# Mutating a minibinder against an AA1-like domain-containing protein

The target was an AA1-like domain-containing protein from Chaetomiaceae.

Target sequence: MQFTLVALLGLASLATATAPLEPWQVSRLGTFSPSGRPNSTTISVLNTTISDPNDAVVPAAICVATFEAFEPYPYGDVVYKCSEVPGQLWSLRILEANNGNPSSPTTNFRLEFTQNKGAEGGVFVGAESFHVGDNMSGVCGGSGVCSWGLKAELVPVLVKQALVEVGV

Starting minibinder: MKLKLGVIREGPGFPTFFVIPDEDSKGLGPATLIPIPKNKERAEELVKKVDEKYEENEENPDDSAIPISEEEVKKL

Co-folded model of the target and the binder:
């Protein structure tokens, strides 16, 4: 009576610990509002810098929005293309604030960023709030020309992203 | 603290107020935005005063903000 020697191959459970995605980082945000006085510019500016620490070798993207300094503001209707960086297509939209205070595209708003990583990388979206007197501060002249930016002690501002489309 | 009141005109709607320190030098300073005024009649009067001062200071528009006290700001 023989018994077959059975080698028990242990099932190696590879618990692949997927690290959660690190939030995106806004390292710079500046806005400019003109005075609205006669013979002044009618153009407002928003300039911001965003990076993805999950792709640390890829440099930050620079996004610039220019728009009329009067209603209707470009809330959600305009997609601003950011600077080209390797393997990532960045864009942003300016959205109305959702904090119960009046929206302004230079002083109280949200930014929605879209990151397209191509067919195999997916499309990610994240948004964050920006508000003068909260995470922003700045200077004005008496004519009403103002320059706003992130408070230095609060940089970087973290933007939590989510995958919204697999491959584009 | 001595303040100066200015306005931001961000469109055809009611202007947004701000205050800066009333320093002697430049008329430019760290700004605090004022919440939507509760006293609309007073707010309209102050806008007129700022606009009148702006017209008087065509050569240096950054001197156009008007003196205001902290108490007056609270009444807006």
């Amino acid at each position: 009576m023989q018994f077959t020697l059975v080698a028990l191959l242990g099932l190696a459970s590879l618990a692949t610990a997927t690290a959660p995605l690190e939030p995106w980082q806004v390292s710079r945000l500046g806005t400019f509002s003109p005075s609205g006085r006669p013979n002044s510019t009618t153009i407002s500016v928003l300039n911001t810098t965003i990076s993805d620490p999950n792709d640390a070798v890829v440099p930050a993207a620079i996004c610039v929005a220019t728009f009329e300094a009067f209603e209707p503001y470009p809330y959600g209707d305009v997609v601003y293309k950011c600077s080209e960086v390797p393997g990532q297509l960045w864009s942003l939209r300016i959205l109305e604030a959702n904090n119960g205070n009046p929206s302004s595209p230079t002083t109280n708003f949200r930014l929605e960023f879209t990151q397209n990583k191509g067919a195999e990388g997916g499309v990610f979206v994240g948004a964050e709030s920006f508000h003068v007197g909260d995470n922003m501060s700045g200077v004005c002249g008496g004519s009403g020309v103002c320059s706003w930016g992130l408070k230095a002690e609060l940089v970087p501002v973290l933007v939590k992203q989510a995958l919204v489309e697999v491959g584009v | 603290m001595k303040l100066k009141l200015g306005v931001i005109r961000e469109g055809p709607g009611f202007p947004t107020f701000f205050v800066i320190p009333d320093e002697d030098s430049k008329g430019l300073g760290p700004a605090t935005l004022i919440p939507i005024p509760k006293n609309k009649e007073r707010a309209e009067e102050l806008v007129k005063k700022v606009d009148e001062k702006y017209e008087e200071n065509e050569e240096n528009p950054d001197d156009s903000a008007i003196p205001i006290s902290e108490e007056e700001v609270k009444k807006l």

All structures and binding effects here came from model predictions, so none should be taken as an experimental result.

## The loop along the target's 138–141 strand

Round 1 tried L28F, and the variant was predicted to associate more readily than the starting design. In this binder loop, leucine had rested against target V139 and C140. Phenylalanine kept C140 and reached G141 and V145 instead of V139, while binder A65 eased away from target G142. A broad, flat ring plausibly suited the surface left open by a glycine. L28F became the current lead.

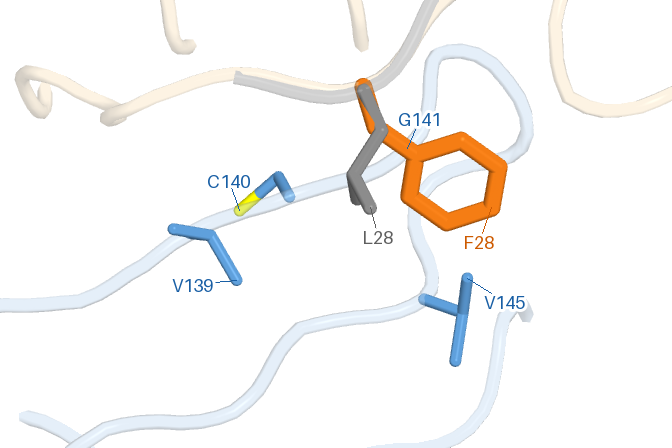
L28F beside target V139, C140, G141 and V145, with the old side chain in gray, the new one in orange and target residues in blue. Each close-up shows one of several predicted models, with close polar atoms joined by dashes; the discussion ignores those that don't recur across predictions.

In round 2, F28Q+L33R was predicted to hurt binding badly. Glutamine kept only G141 of the ring's target partners. Further along the loop, L33 had nestled against target T107, V132 and W148; arginine hydrogen-bonded to T107 and still met V132, but left W148. Both mutations put polar groups on a largely nonpolar surface, a likely cost that could not be divided between them.

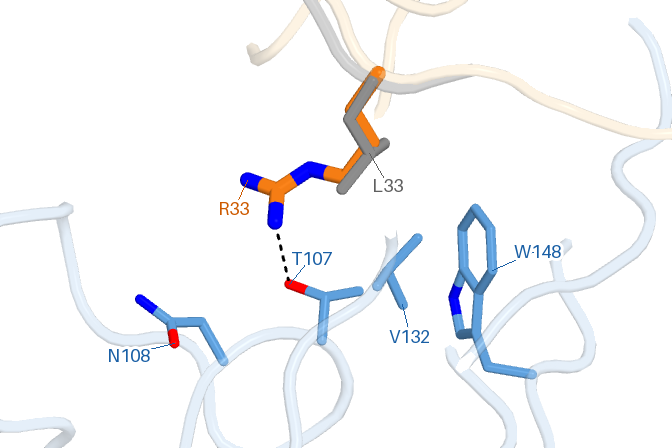
L33R with target T107, N108, V132 and W148.

Round 3 was R9K+A31M, and its computed effect on binding, judged against the current lead, was a large reduction. Binder R9 had sat near the like-charged target R37. A31 had made a main-chain hydrogen bond to target G138 while fitting against V139, C140 and W148. The variant could not be placed reliably. Methionine may have been too big for alanine's space, though the lysine could also have contributed.

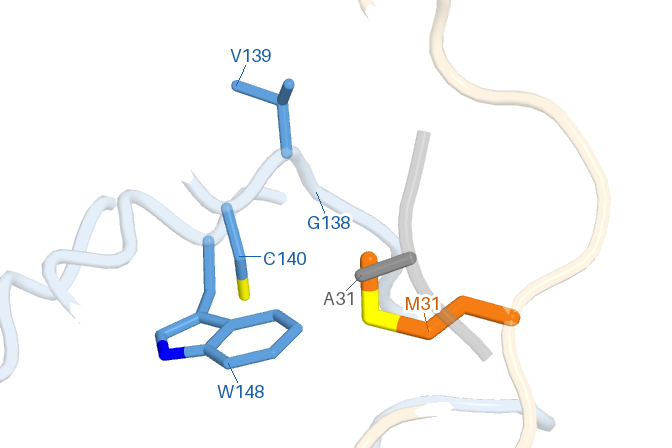
A31M with target G138, V139, C140 and W148.

## Loops, strands and helix around the target's 142–143 turn

Against the current lead, round 4's P12S+A65V was predicted to leave a poorer binder. Proline had grazed target F70 and E71, and serine grazed only E71. In another loop, valine pressed more closely on target G142 than alanine had. Binder R9 gained a backbone hydrogen bond to target S35, while binder Y54 lost target S143. These mixed changes did not clearly explain the decline.

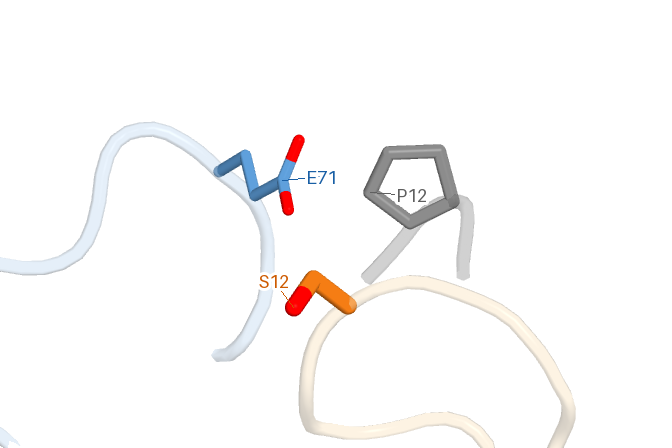
P12S near target E71, with the old binder laid onto the new pose.

The round 5 variant, L33I+Y54H, was modelled as associating less readily than the current lead. Isoleucine held on to target V132 and W148 but lost T107. On the binder's first helix, tyrosine had leaned on target R37 and S143; histidine stayed against R37 and hydrogen-bonded to it, but gave up S143. Reduced coverage at either position may have mattered, even though binder A65 regained target G142.

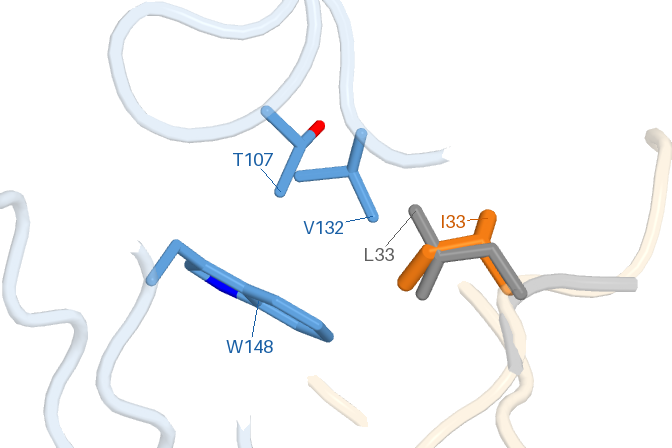
L33I with target T107, V132 and W148.

In round 6, G6L sharply hurt predicted binding. This glycine in the binder's first strand had only brushed target G142, and the leucine variant gave no dependable complex. Glycine can matter by leaving room, so a bulky replacement may have crowded the target's turn or disturbed the binder's own fold.

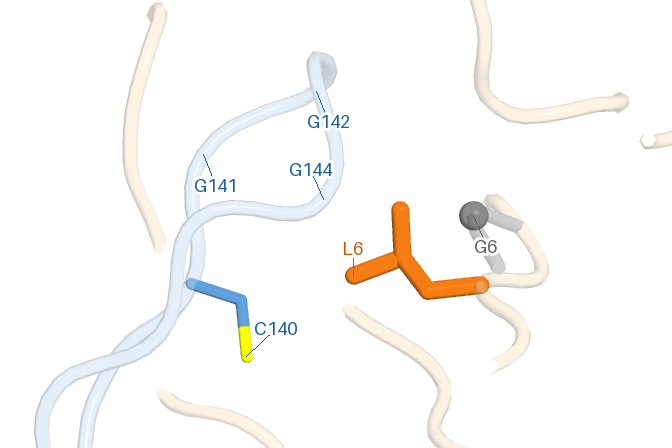
G6L with target C140, G141, G142 and G144.

For round 7, the modelled effect of I20V+Y54R was a large drop in binding from the current lead. Position 20, in the second strand, skimmed target C140 with either residue. R54 traded tyrosine's packing on target R37 and S143 for hydrogen bonds with S35 and R37. The salt bridge from binder D51 to target R37 disappeared, as did the backbone bond from binder G27 to target G142. Extra positive charge beside R37 may have unsettled the area, but neither mutation was tested alone.

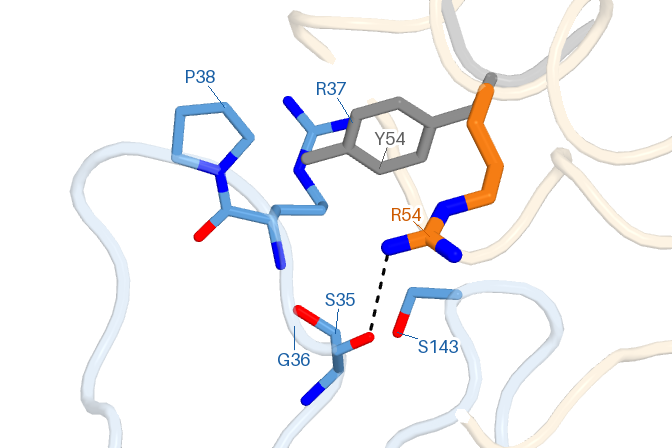
Y54R with target S35, G36, R37, P38 and S143.

## The edge and face of the target's hairpin

Round 8's P30R was predicted to leave the binder about as good as the current lead, which stayed in place. Proline had made glancing contact with target G138 and V139. Arginine lay against G138 and hydrogen-bonded to its backbone, and binder E10 picked up target S33. A new hydrogen bond can bring little net benefit when it merely replaces one to water.

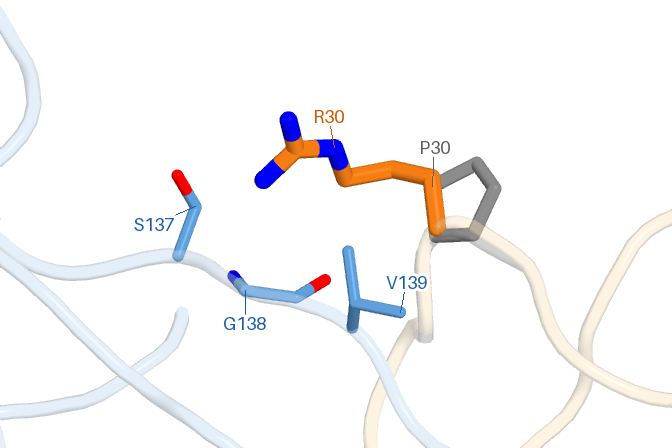
P30R with target S137, G138 and V139.

Round 9 produced F28L+A31K, a variant expected to associate far less readily than the current lead. No trustworthy binding arrangement emerged. The reversal at binder position 28 removed the ring that had covered target C140, G141 and V145, and lysine put a long, charged chain where alanine had met V139, C140 and W148. Together with round 3, this suggested little room at position 31, although both enlargements came with a second mutation.

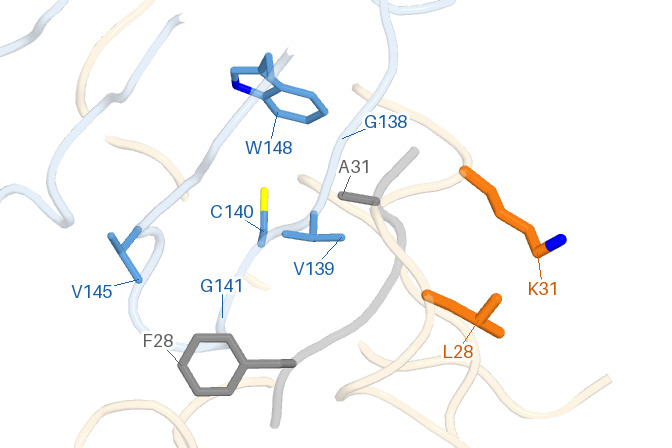
F28L+A31K laid onto the earlier design's pose, with target G138, V139, C140, G141, V145 and W148.

In round 10, F18V was computed to hurt binding severely. From the binder's second strand, phenylalanine had spanned target C140 and G144, whereas valine reached only C140. Binder I8, I20 and A65 gained contacts with target G144, C140 and G142, respectively, without making up the loss. The ring probably filled space against the hairpin that a short, branched side chain could not.

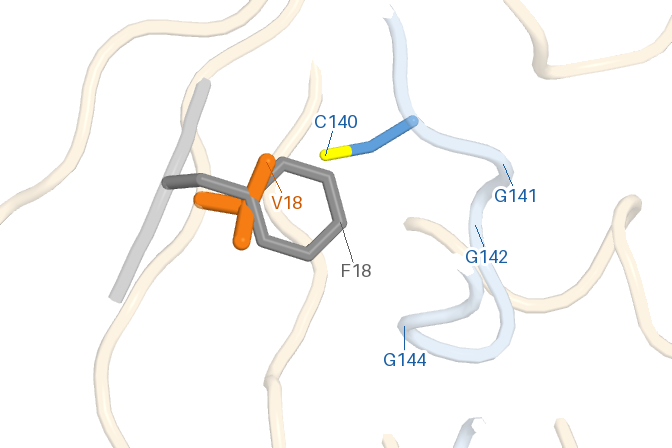
F18V with target C140, G141, G142 and G144.

## The binder's first strand, helix and loops

Round 11 paired V7I+D51L, and the predicted effect on binding was a steep reduction from the current lead. V7, in the first strand, had lightly touched target R37, S143 and G144, while D51, on the helix, had formed the salt bridge to R37. The model found no convincing placement for the variant. Leucine could not supply that charge pairing, a plausible cause, though added bulk at position 7 was not excluded.

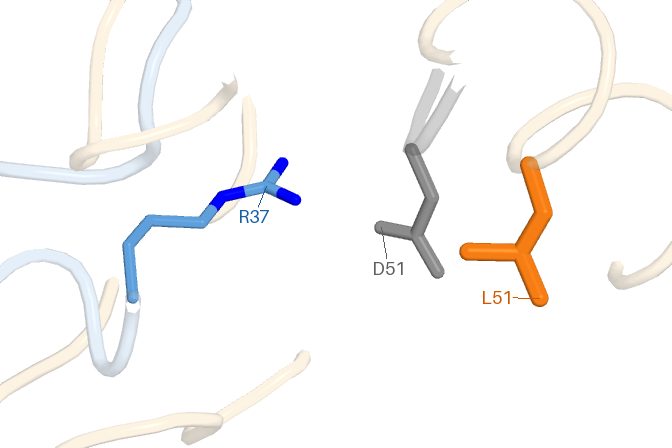
D51L near target R37, with the variant laid onto the earlier design's pose.

Against the current lead, I8M+P30R in round 12 was predicted to make a better binder. Isoleucine had contacted target C146, and the longer, more flexible methionine reached T107 as well. R30 only skimmed target S137, G138 and V139. Binder R9 gained target S35, while binder E10 exchanged hydrogen bonds with target Y73 and S104 for one with S44 and also met S33. Since P30R alone had been neutral, methionine's reach was the likelier explanation, possibly in concert with the arginine. Both mutations joined the current lead.

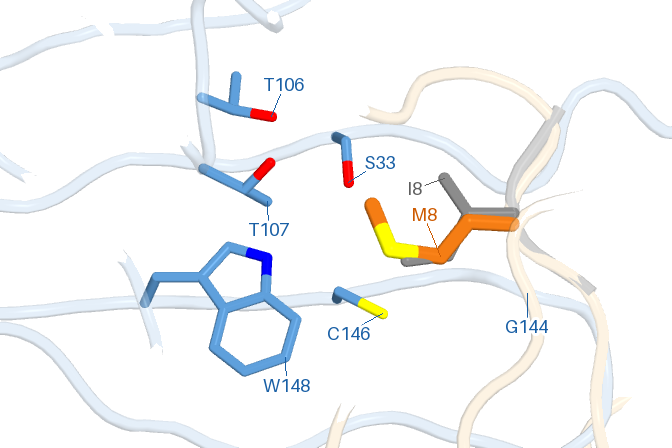
I8M with target S33, T106, T107, G144, C146 and W148.

The round 13 variant, G29L+E58P, was predicted to associate more readily than that new lead. L29 kept glycine's backbone hydrogen bond to target C140, and position 58 had no lasting target contact before or after. The differences lay elsewhere: binder R9 moved from target S35 and G36 to F70, binder E10 left target S33 and regained its bond to S104, and binder G11 paired backbones with target A69. Replacing glycine and introducing proline can each stiffen a loop, which may have shifted the fit, but neither could be credited separately. Both were carried forward.

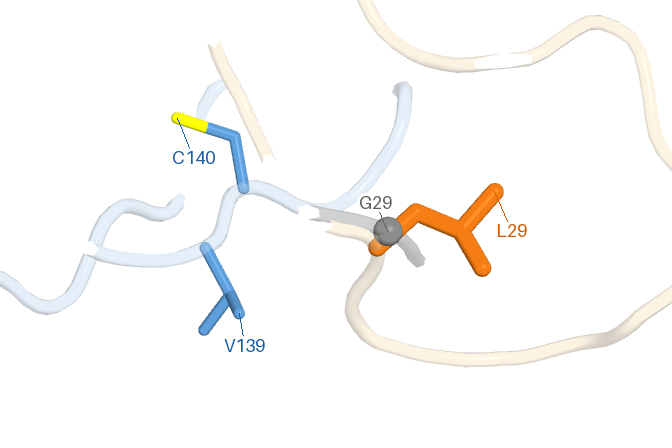
G29L with target V139 and C140.

## Polar contacts around the rim

In round 14, E10Q hurt predicted binding. The loop glutamate had hydrogen-bonded to target S104 and T106 and rested on P105 and T106. Glutamine kept a bond to T106 but turned toward S33, A69 and Y73, bonding to S44 and the A69 backbone. Meanwhile binder R9, G11 and P12 lost their respective contacts with target F70, A69 and P72. The carboxylate seemed to hold the whole loop in a better position, despite glutamine's new partners.

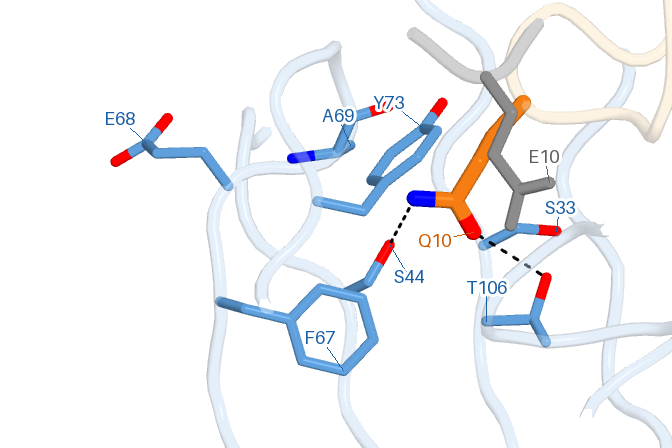
E10Q with target S33, S44, A69, Y73 and T106 among the residues drawn.

Round 15 tested D62Y, whose computed effect on binding, relative to the current lead, was a reduction. Aspartate had hydrogen-bonded to the backbone of target G142 and S143, which tyrosine merely brushed. Binder R9, E10 and P61 also lost their respective packing against target F70, P105 and S143. A short carboxylate suits the exposed backbone NH groups of a turn, and a large aromatic probably could not match that geometry.

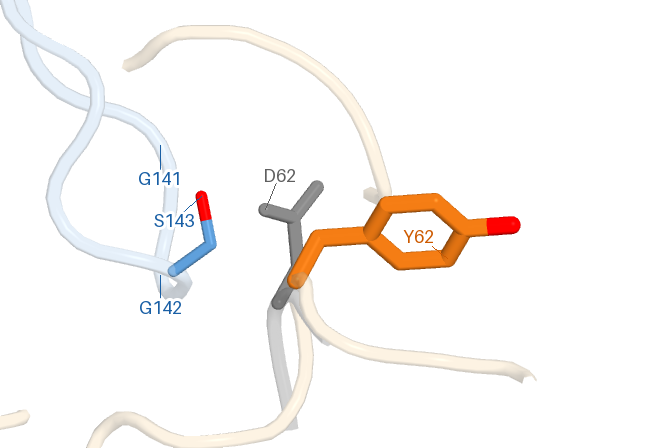
D62Y with target G141, G142 and S143.

In round 16, P12D+A65R was predicted to leave a much poorer binder than the current lead. Aspartate gave up proline's contact with target P72. Arginine still lay against target G142 but lacked alanine's backbone hydrogen bond to it. Some contacts formed elsewhere, yet binder R9, E10 and F18 lost target F70, P105 and G144, respectively. A loosened loop at 12, crowding at 65, or both could have been responsible.

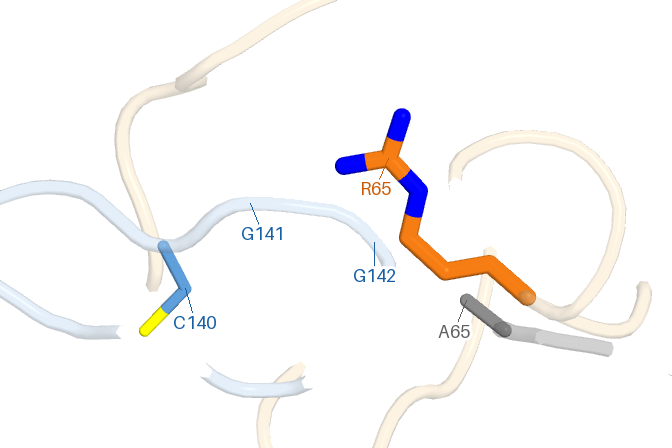
A65R with target C140, G141 and G142.

Round 17's D51N variant was modelled as associating far less readily than the current lead. Aspartate had been salt-bridged to target R37, and with asparagine the complex could not be placed with confidence. Because asparagine is nearly the same size but uncharged, this single mutation pointed to the negative charge as the important feature, consistent with round 11.

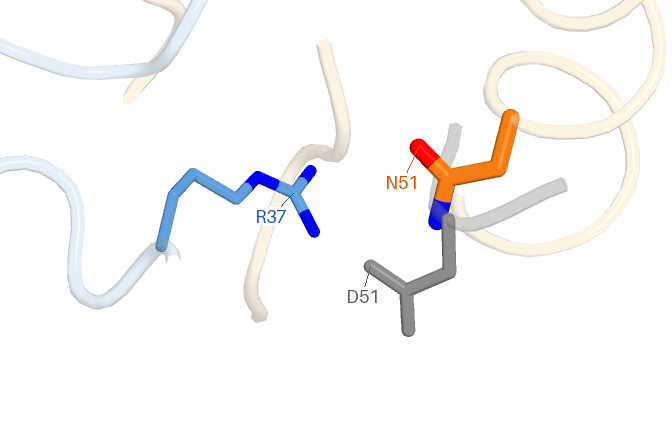
D51N near target R37, with the variant laid onto the earlier design's pose.

## The interface as a whole

The best design came from round 13 and carried I8M+L28F+G29L+P30R+E58P. It was predicted to bind far better than the start, with a confidently modelled interface.

Final sequence: MKLKLGVMREGPGFPTFFVIPDEDSKGFLRATLIPIPKNKERAEELVKKVDEKYEENPENPDDSAIPISEEEVKKL

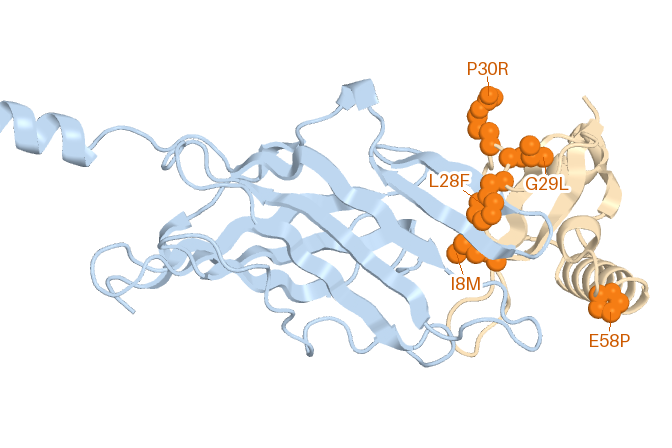
The final complex, with the target in pale blue, the binder in pale orange and side chains that differ from the start as orange spheres.

The predictions favored nonpolar cover over the target's hairpin and its neighbors: phenylalanines at binder positions 18 and 28 around target C140, methionine at 8 reaching T107, C146 and W148, and leucine at 33 against T107, V132 and W148. Binder positions 29 and 31 secured the strand edge through backbone hydrogen bonds to target C140 and G138, and L29 was favored jointly with P58.

Around that patch, they favored acidic binder residues: D51 for target R37, E10 for S104 and T106, and D62 for the backbone of G142 and S143. Even the matching amides fared worse at 10 and 51.

They also argued against shrinking F18 or adding bulk at G6. Less certainly, since the evidence came from paired mutations, they favored keeping binder A31 and A65 small, retaining P12 and Y54, and avoiding polar side chains at 28 and 33.